How does a small protein grip a surface where greasy side chains on a sheet lie among charged ones, beside a loop with both polar and nonpolar groups? That is the problem posed by this site on small ribosomal subunit protein bS6 from Candidatus Roizmanbacteria.

The target sequence is: MNVYEIAFITADDKAQEQKIVEDIITQHKGKVTQKNDWGERQFVYRMAHLSKGYYYIWNFTIEPDQLFELKKRLNITEQVVRYLILKVD

The starting minibinder, our first parent, is: SLEETKAKLKKANELLQKLIKDGKSMPAEEFYFIFFEVAELLLQVRDALEAGLLSAEDYEKLDEEFKEADKTRQAIEKDFGIDYDPNQ

Folding the sequences together gives this model.
Amino acid sequence: MNVYEIAFITADDKAQEQKIVEDIITQHKGKVTQKNDWGERQFVYRMAHLSKGYYYIWNFTIEPDQLFELKKRLNITEQVVRYLILKVD
Amino acid sequence: SLEETKAKLKKANELLQKLIKDGKSMPAEEFYFIFFEVAELLLQVRDALEAGLLSAEDYEKLDEEFKEADKTRQAIEKDFGIDYDPNQ
Repeated sequence: MNVYEIAFITADDKAQEQKIVEDIITQHKGKVTQKNDWGERQFVYRMAHLSKGYYYIWNFTIEPDQLFELKKRLNITEQVVRYLILKVD
Repeated sequence: SLEETKAKLKKANELLQKLIKDGKSMPAEEFYFIFFEVAELLLQVRDALEAGLLSAEDYEKLDEEFKEADKTRQAIEKDFGIDYDPNQ
């Protein structure tokens, strides 16, 4: 198990969208360990045809061999506008 | 749309320089906001270049500038340990 940080953006600030991301992590045998919500931010340029989005920074643990499949699943999840993952040392 | 594409690339380069200069010392939330903005701007420049609507001369110049900016973005990703997929 390694510790990672995910920064992700959703179109709406709904509990269901956060649950979708947490469920995806759990489905890949990961666990969300910390959640920080930054709230709404206006985009300078439209992102996915949106002028604003909701930003989250979560820490989670997952086996490194699950990261590739986790990213593939996030890439097809419409509720996730953008994301990045960073390994925490 | 040539002028829009130039403006986006110029802004992306300005933000890239800010990440180079201040990225290690800025709050993480500020870093991620700027990084997401740079990535989106470069995606939109790439899409404009691929649309085939620019003259050959304009395309060649902007494509060269885009590739340089994109190399800088990739270097920042490597330096900070960021795993970002530009084809999201």

The binder's second helix lies across the target's strands and its loop from Phe43 to Met47, while the binder's tail runs beside target residues Arg82 to Ile85. However plausible they seem, all structures and binding effects here are computed predictions, not measurements.

What does Phe33→Tyr/Glu40→Asn/Leu43→Lys do in the second helix? The design ranks far higher and becomes the parent. Tyr33 still rests against target Arg41 and Tyr55, and adds a hydrogen bond to the backbone of Gln42. Asn40 trades a salt bridge with target Arg82 for hydrogen bonds to the backbone of Tyr45 and Arg46, while Lys43, like the leucine, only grazes Arg82. Binder Glu37 also gains a bond to the target's Val44 backbone. Satisfying these backbone groups probably helps, though no single substitution can take the credit.

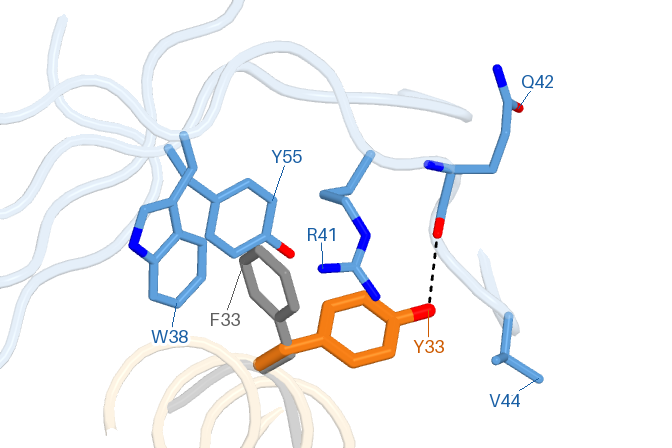
Phe33→Tyr near target Arg41, Gln42 and Tyr55, with the old side chain gray, the new one orange and target residues blue. In every panel, a dashed line is a polar contact in that particular model; the text follows the consensus of the predictions, so the two can differ.

What happens with Asn40→Thr? It ranks far lower. Threonine still touches target Met47 but loses the backbone bonds to Tyr45 and Arg46, and binder Asp85 loses its bond to target Asn75. A short, branched alcohol apparently cannot replace an amide, which reaches farther and has separate donor and acceptor groups.

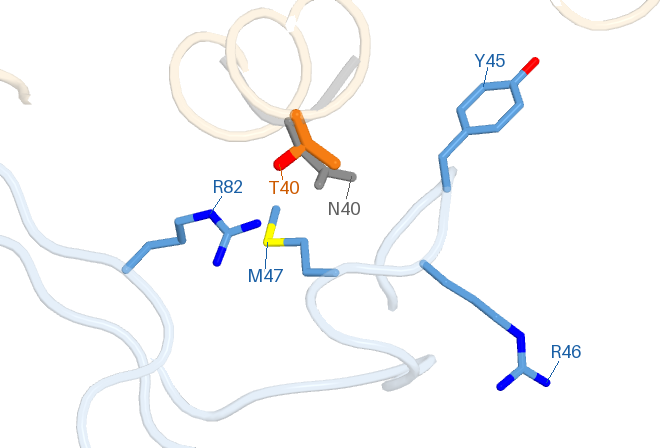
Asn40→Thr beside target Tyr45, Arg46 and Met47.

How does Phe36→Trp fare, in the middle of the same helix? This design falls far below the parent. Either ring meets target Ala7, Ile9, Tyr55, Arg82, Tyr83 and Leu84, so the contacts alone do not explain the drop. Perhaps the larger indole fits this hollow poorly.

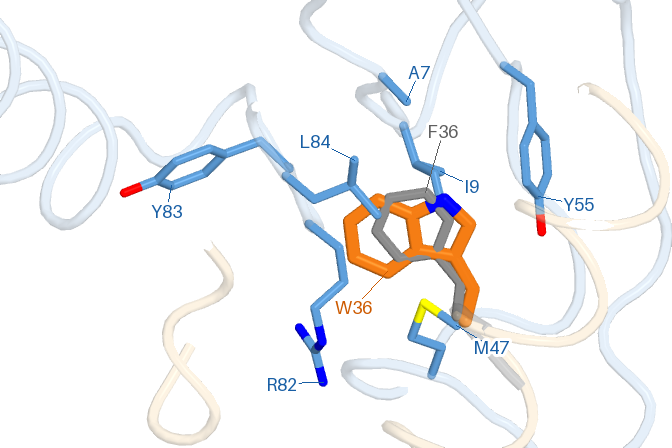
Phe36→Trp among target Ala7, Ile9, Tyr55 and Leu84.

And Leu41→Phe, farther along? It ranks lower. Both side chains lean on target Tyr45, while the bond from binder Asp85 to target Asn75 disappears. The rigid ring finds no new partner, and its bulk may shift how the binder sits.

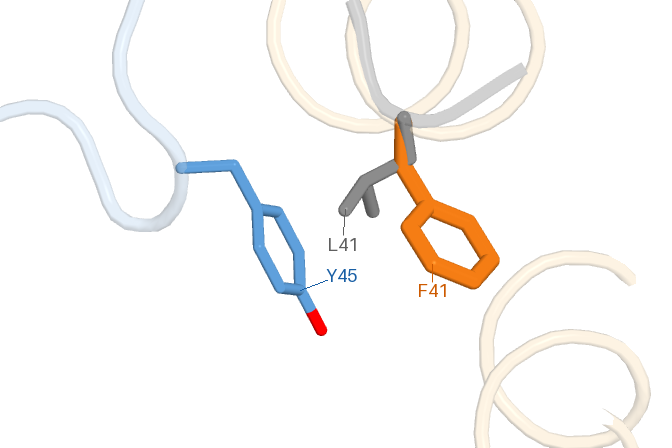
Leu41→Phe next to target Tyr45.

What comes of Ile82→Thr in the binder's tail? The design ranks far lower. Isoleucine lies against target Leu84, whereas the threonine variant cannot be placed reliably on the target. A smaller, polar side chain plausibly gives up needed hydrophobic cover.

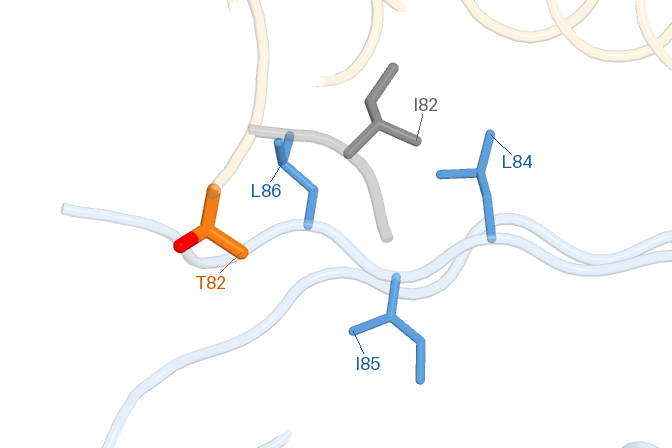
Ile82→Thr laid onto the parent's pose, near target Leu84, Ile85 and Leu86.

Back in the second helix, where does Leu41→Ala land? It ranks higher and is carried forward as the new parent. Alanine still touches target Tyr45, and Lys11, on the binder's first helix, now reaches target Val44 and Tyr45. With alanine above leucine and leucine above phenylalanine, a small residue here seems to let the target loop settle against both helices.

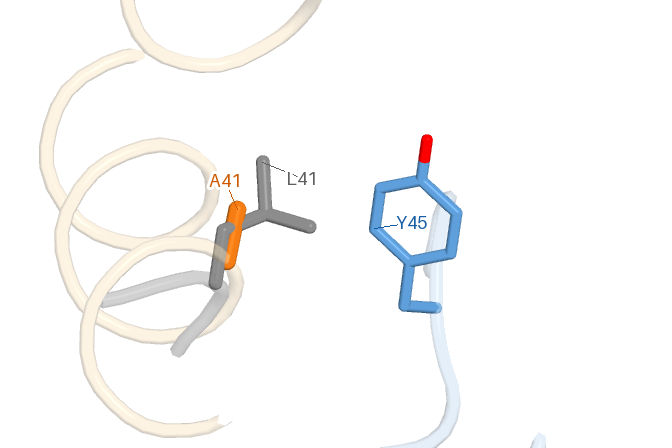
Leu41→Ala next to target Tyr45.

What about Tyr32→Ile, early in the second helix? The ranking hardly moves. Tyrosine hydrogen-bonds to target Glu5 and touches Ala7, Ile57 and Leu84; isoleucine keeps only Ala7 and adds Trp38. Binder Ile82 also picks up target Leu86, so new nonpolar contacts may offset the losses. The parent keeps its tyrosine.

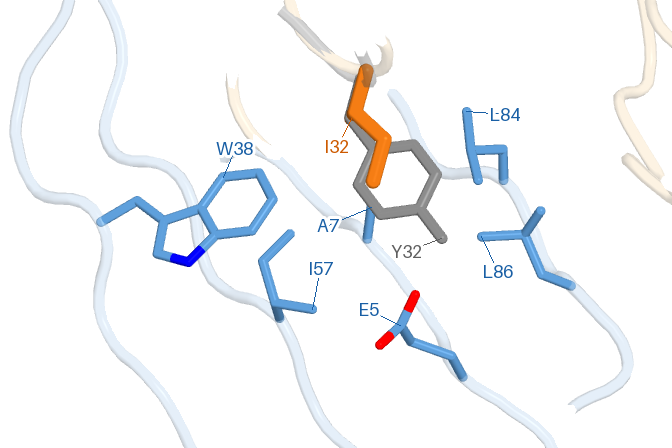
Tyr32→Ile among target Glu5, Ala7, Trp38 and Ile57.

How does Glu37→Phe compare? It ranks lower than the parent. The ring touches target Val44 and Tyr45 but cannot make glutamate's hydrogen bond to the Val44 backbone, and binder Lys11 loses its hold on both residues. The added hydrophobic surface seems not to repay those losses.

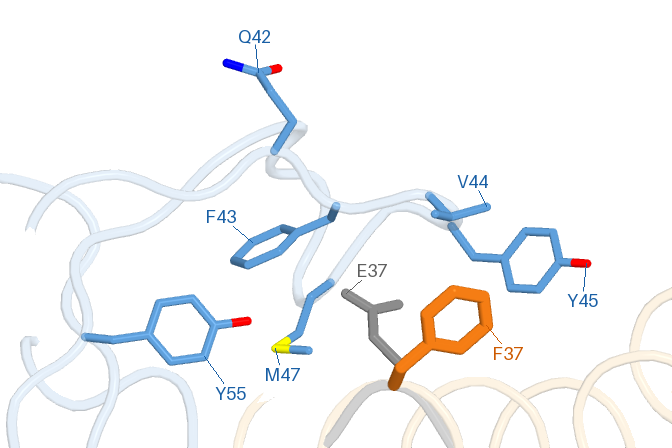
Glu37→Phe beside target Val44 and Tyr45.

What follows from Phe35→Met, also in the second helix? The design ranks far lower. Phenylalanine sits against target Leu84, which methionine scarcely reaches. Both are hydrophobic, so the broad, rigid shape of the ring is probably what matters.

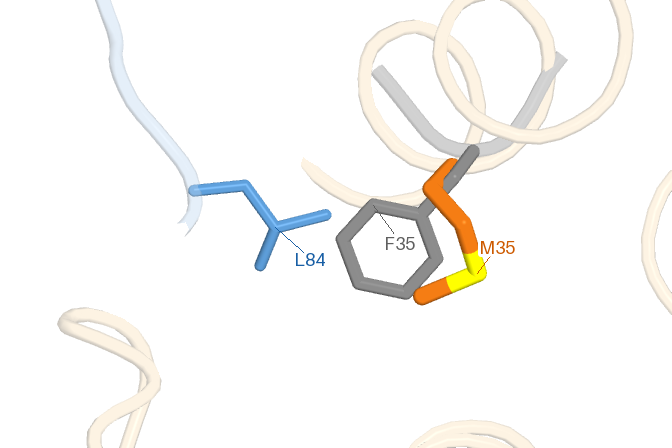
Phe35→Met next to target Leu84.

Where does Glu29→Gln/Tyr32→Ile/Ala69→Ile stand? It is about level with the parent and is not kept. Gln29 touches target Trp38 as glutamate does, and Ile69, in the third helix, has no lasting contact with the target. Ile32 again gives up the bond to target Glu5 and meets Ala7 and Trp38, apparently an even exchange.

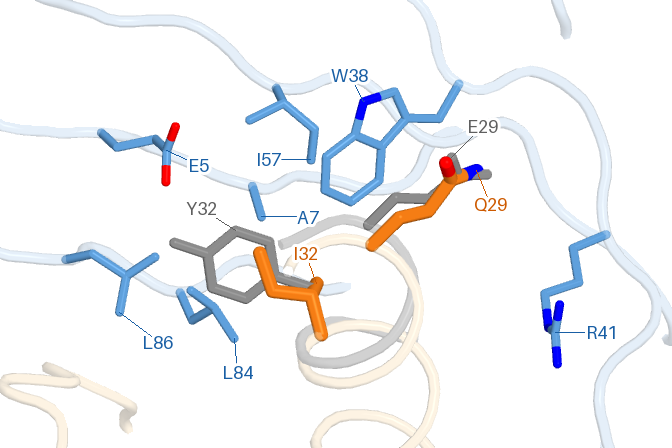
Tyr32→Ile and Glu29→Gln near target Glu5, Ala7 and Trp38.

What does Gln44→Asn do, late in the second helix? The rank is essentially unchanged, and glutamine stays. The shorter amide loses the hydrogen bond to the target's Arg46 backbone, and binder Lys43 comes near the similarly charged target Arg82. Neither costs much here, which suggests that this bond is dispensable.

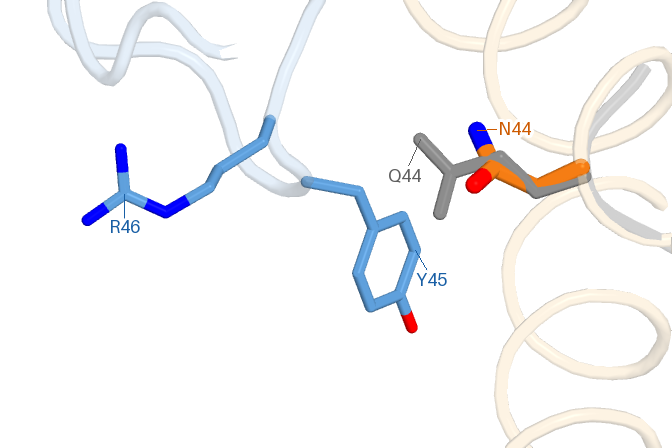
Gln44→Asn beside target Tyr45 and Arg46.

How about Ala28→Lys/Tyr32→Ile/Leu54→Ile? This design ranks about the same, so the parent stands. Unlike alanine, Lys28 reaches the target, forming a salt bridge with Glu5, the carboxylate that loses its bond to binder position 32. Loop position 54 of the binder makes no steady contact either way. The new charge pair brings no evident gain, perhaps because water competes for it.

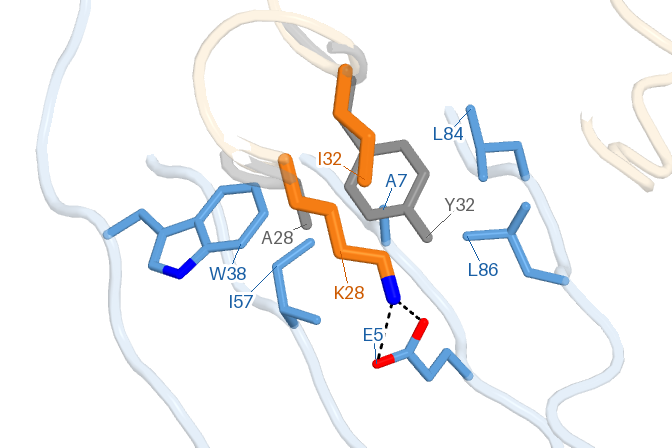
Tyr32→Ile and Ala28→Lys near target Glu5, Ala7 and Trp38.

And Glu29→Gln on its own? It roughly ties with the parent and is set aside. Acid and amide both rest on target Trp38, so this contact probably does not depend on charge.

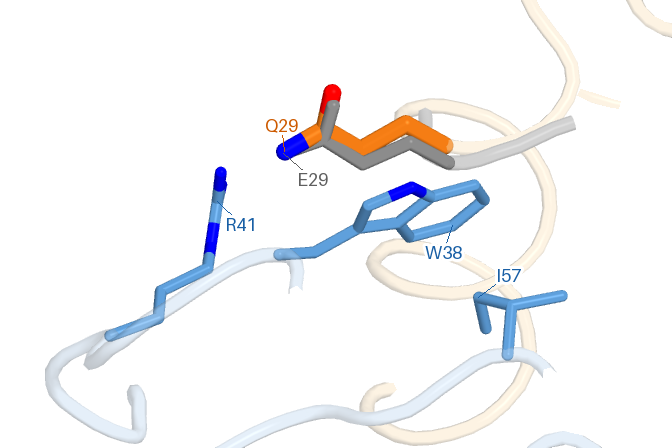
Glu29→Gln near target Trp38, Arg41 and Ile57.

What is the effect of Tyr32→Gln/Tyr33→Met/Glu37→Lys? The design ranks far lower. In the parent, these positions hydrogen-bond to target Glu5 and the backbone of Gln42 and Val44; the variant has no trustworthy placement to compare. Removing two rings and reversing a charge may disrupt this face of the helix, but the blame cannot be divided.

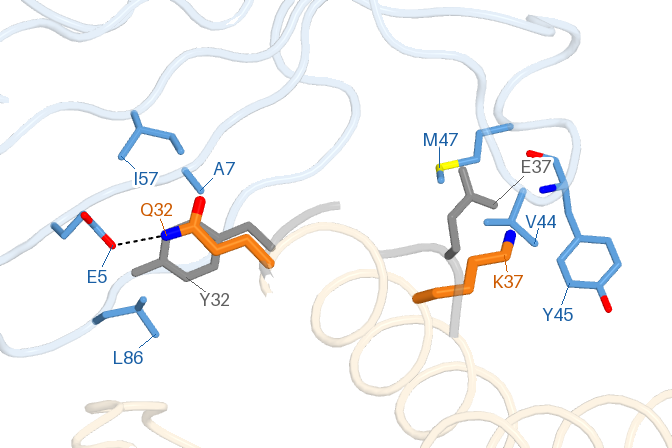
Tyr32→Gln and Glu37→Lys with target Glu5, Ala7, Val44 and Tyr45.

On the first helix, how does Lys11→Phe fare? It ranks alongside the parent, which keeps lysine. The ring takes over the contacts with target Val44 and Tyr45, while binder Ala41 loses touch with Tyr45. Lysine's hydrocarbon stem apparently serves as well as a ring.

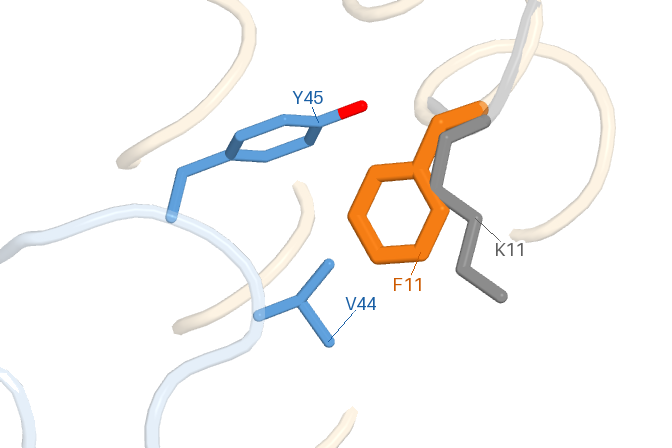
Lys11→Phe beside target Val44 and Tyr45.

What does the combination Lys11→Phe/Gln17→Asp/Tyr32→Ile give? The ranking again holds about steady, and nothing is carried forward. Phe11 meets target Val44 and Tyr45, and Ile32 meets target Ala7 and Trp38, just as each does alone. Binder position 17 has no persistent target contact as either amide or acid.

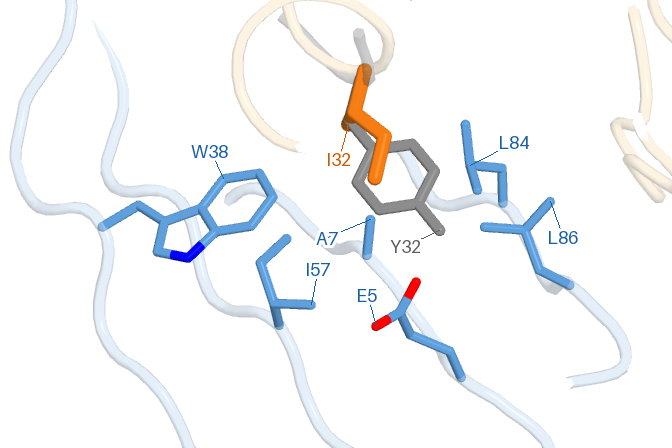
Tyr32→Ile with target Glu5, Ala7, Trp38 and Leu86.

Where does Phe31→Leu, in the second helix, place? It ranks about even and is not adopted. Neither side chain engages the target steadily, which may explain the tolerance, although neighbouring binder Tyr32 gains a contact with target Leu86.

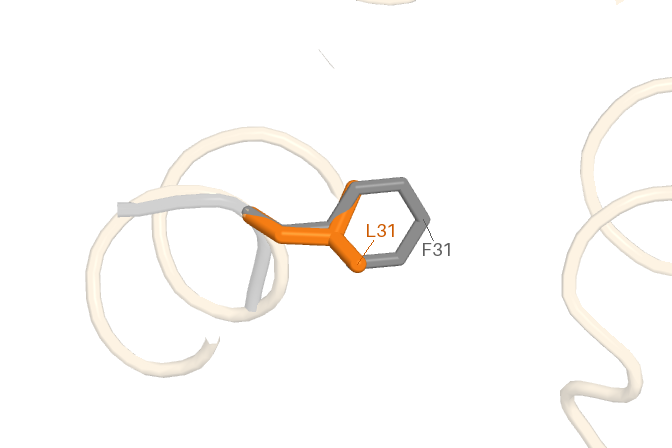
Phe31→Leu, with no target residue close enough to be drawn.

The best design overall carries Phe33→Tyr/Glu40→Asn/Leu41→Ala/Leu43→Lys. It ranks far higher than the start, and its interface is predicted with confidence.

Its sequence is: SLEETKAKLKKANELLQKLIKDGKSMPAEEFYYIFFEVANALKQVRDALEAGLLSAEDYEKLDEEFKEADKTRQAIEKDFGIDYDPNQ

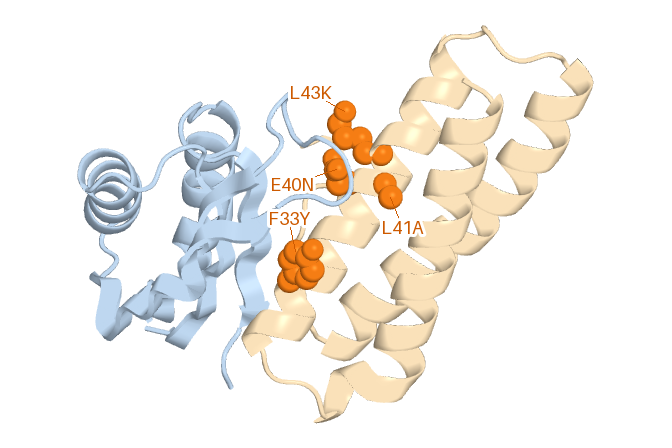
The final complex, with the target pale blue, the binder pale orange and the side chains that differ from the start as orange spheres.

So what does this target want from a binder? Over the sheet, the predictions favor hydrophobic side chains of the proper shape: binder Phe36 in the hollow by target Ala7, Ile9 and Tyr55, and binder Phe35 and Ile82 against target Leu84. Along the target loop, they favor polar partners for the backbone, most clearly binder Asn40, accompanied by Glu37 and Tyr33. They also favor a small residue at binder position 41, with a lysine or phenylalanine at position 11 covering target Val44 and Tyr45.

Binder positions 29, 31, 32 and 44 tolerate the alternatives tried. The predictions argue against extra bulk at binder positions 36 and 41, a flexible chain in place of the ring at 35, a small polar residue at 82, and side chains that surrender the backbone hydrogen bonds made from 37 and 40.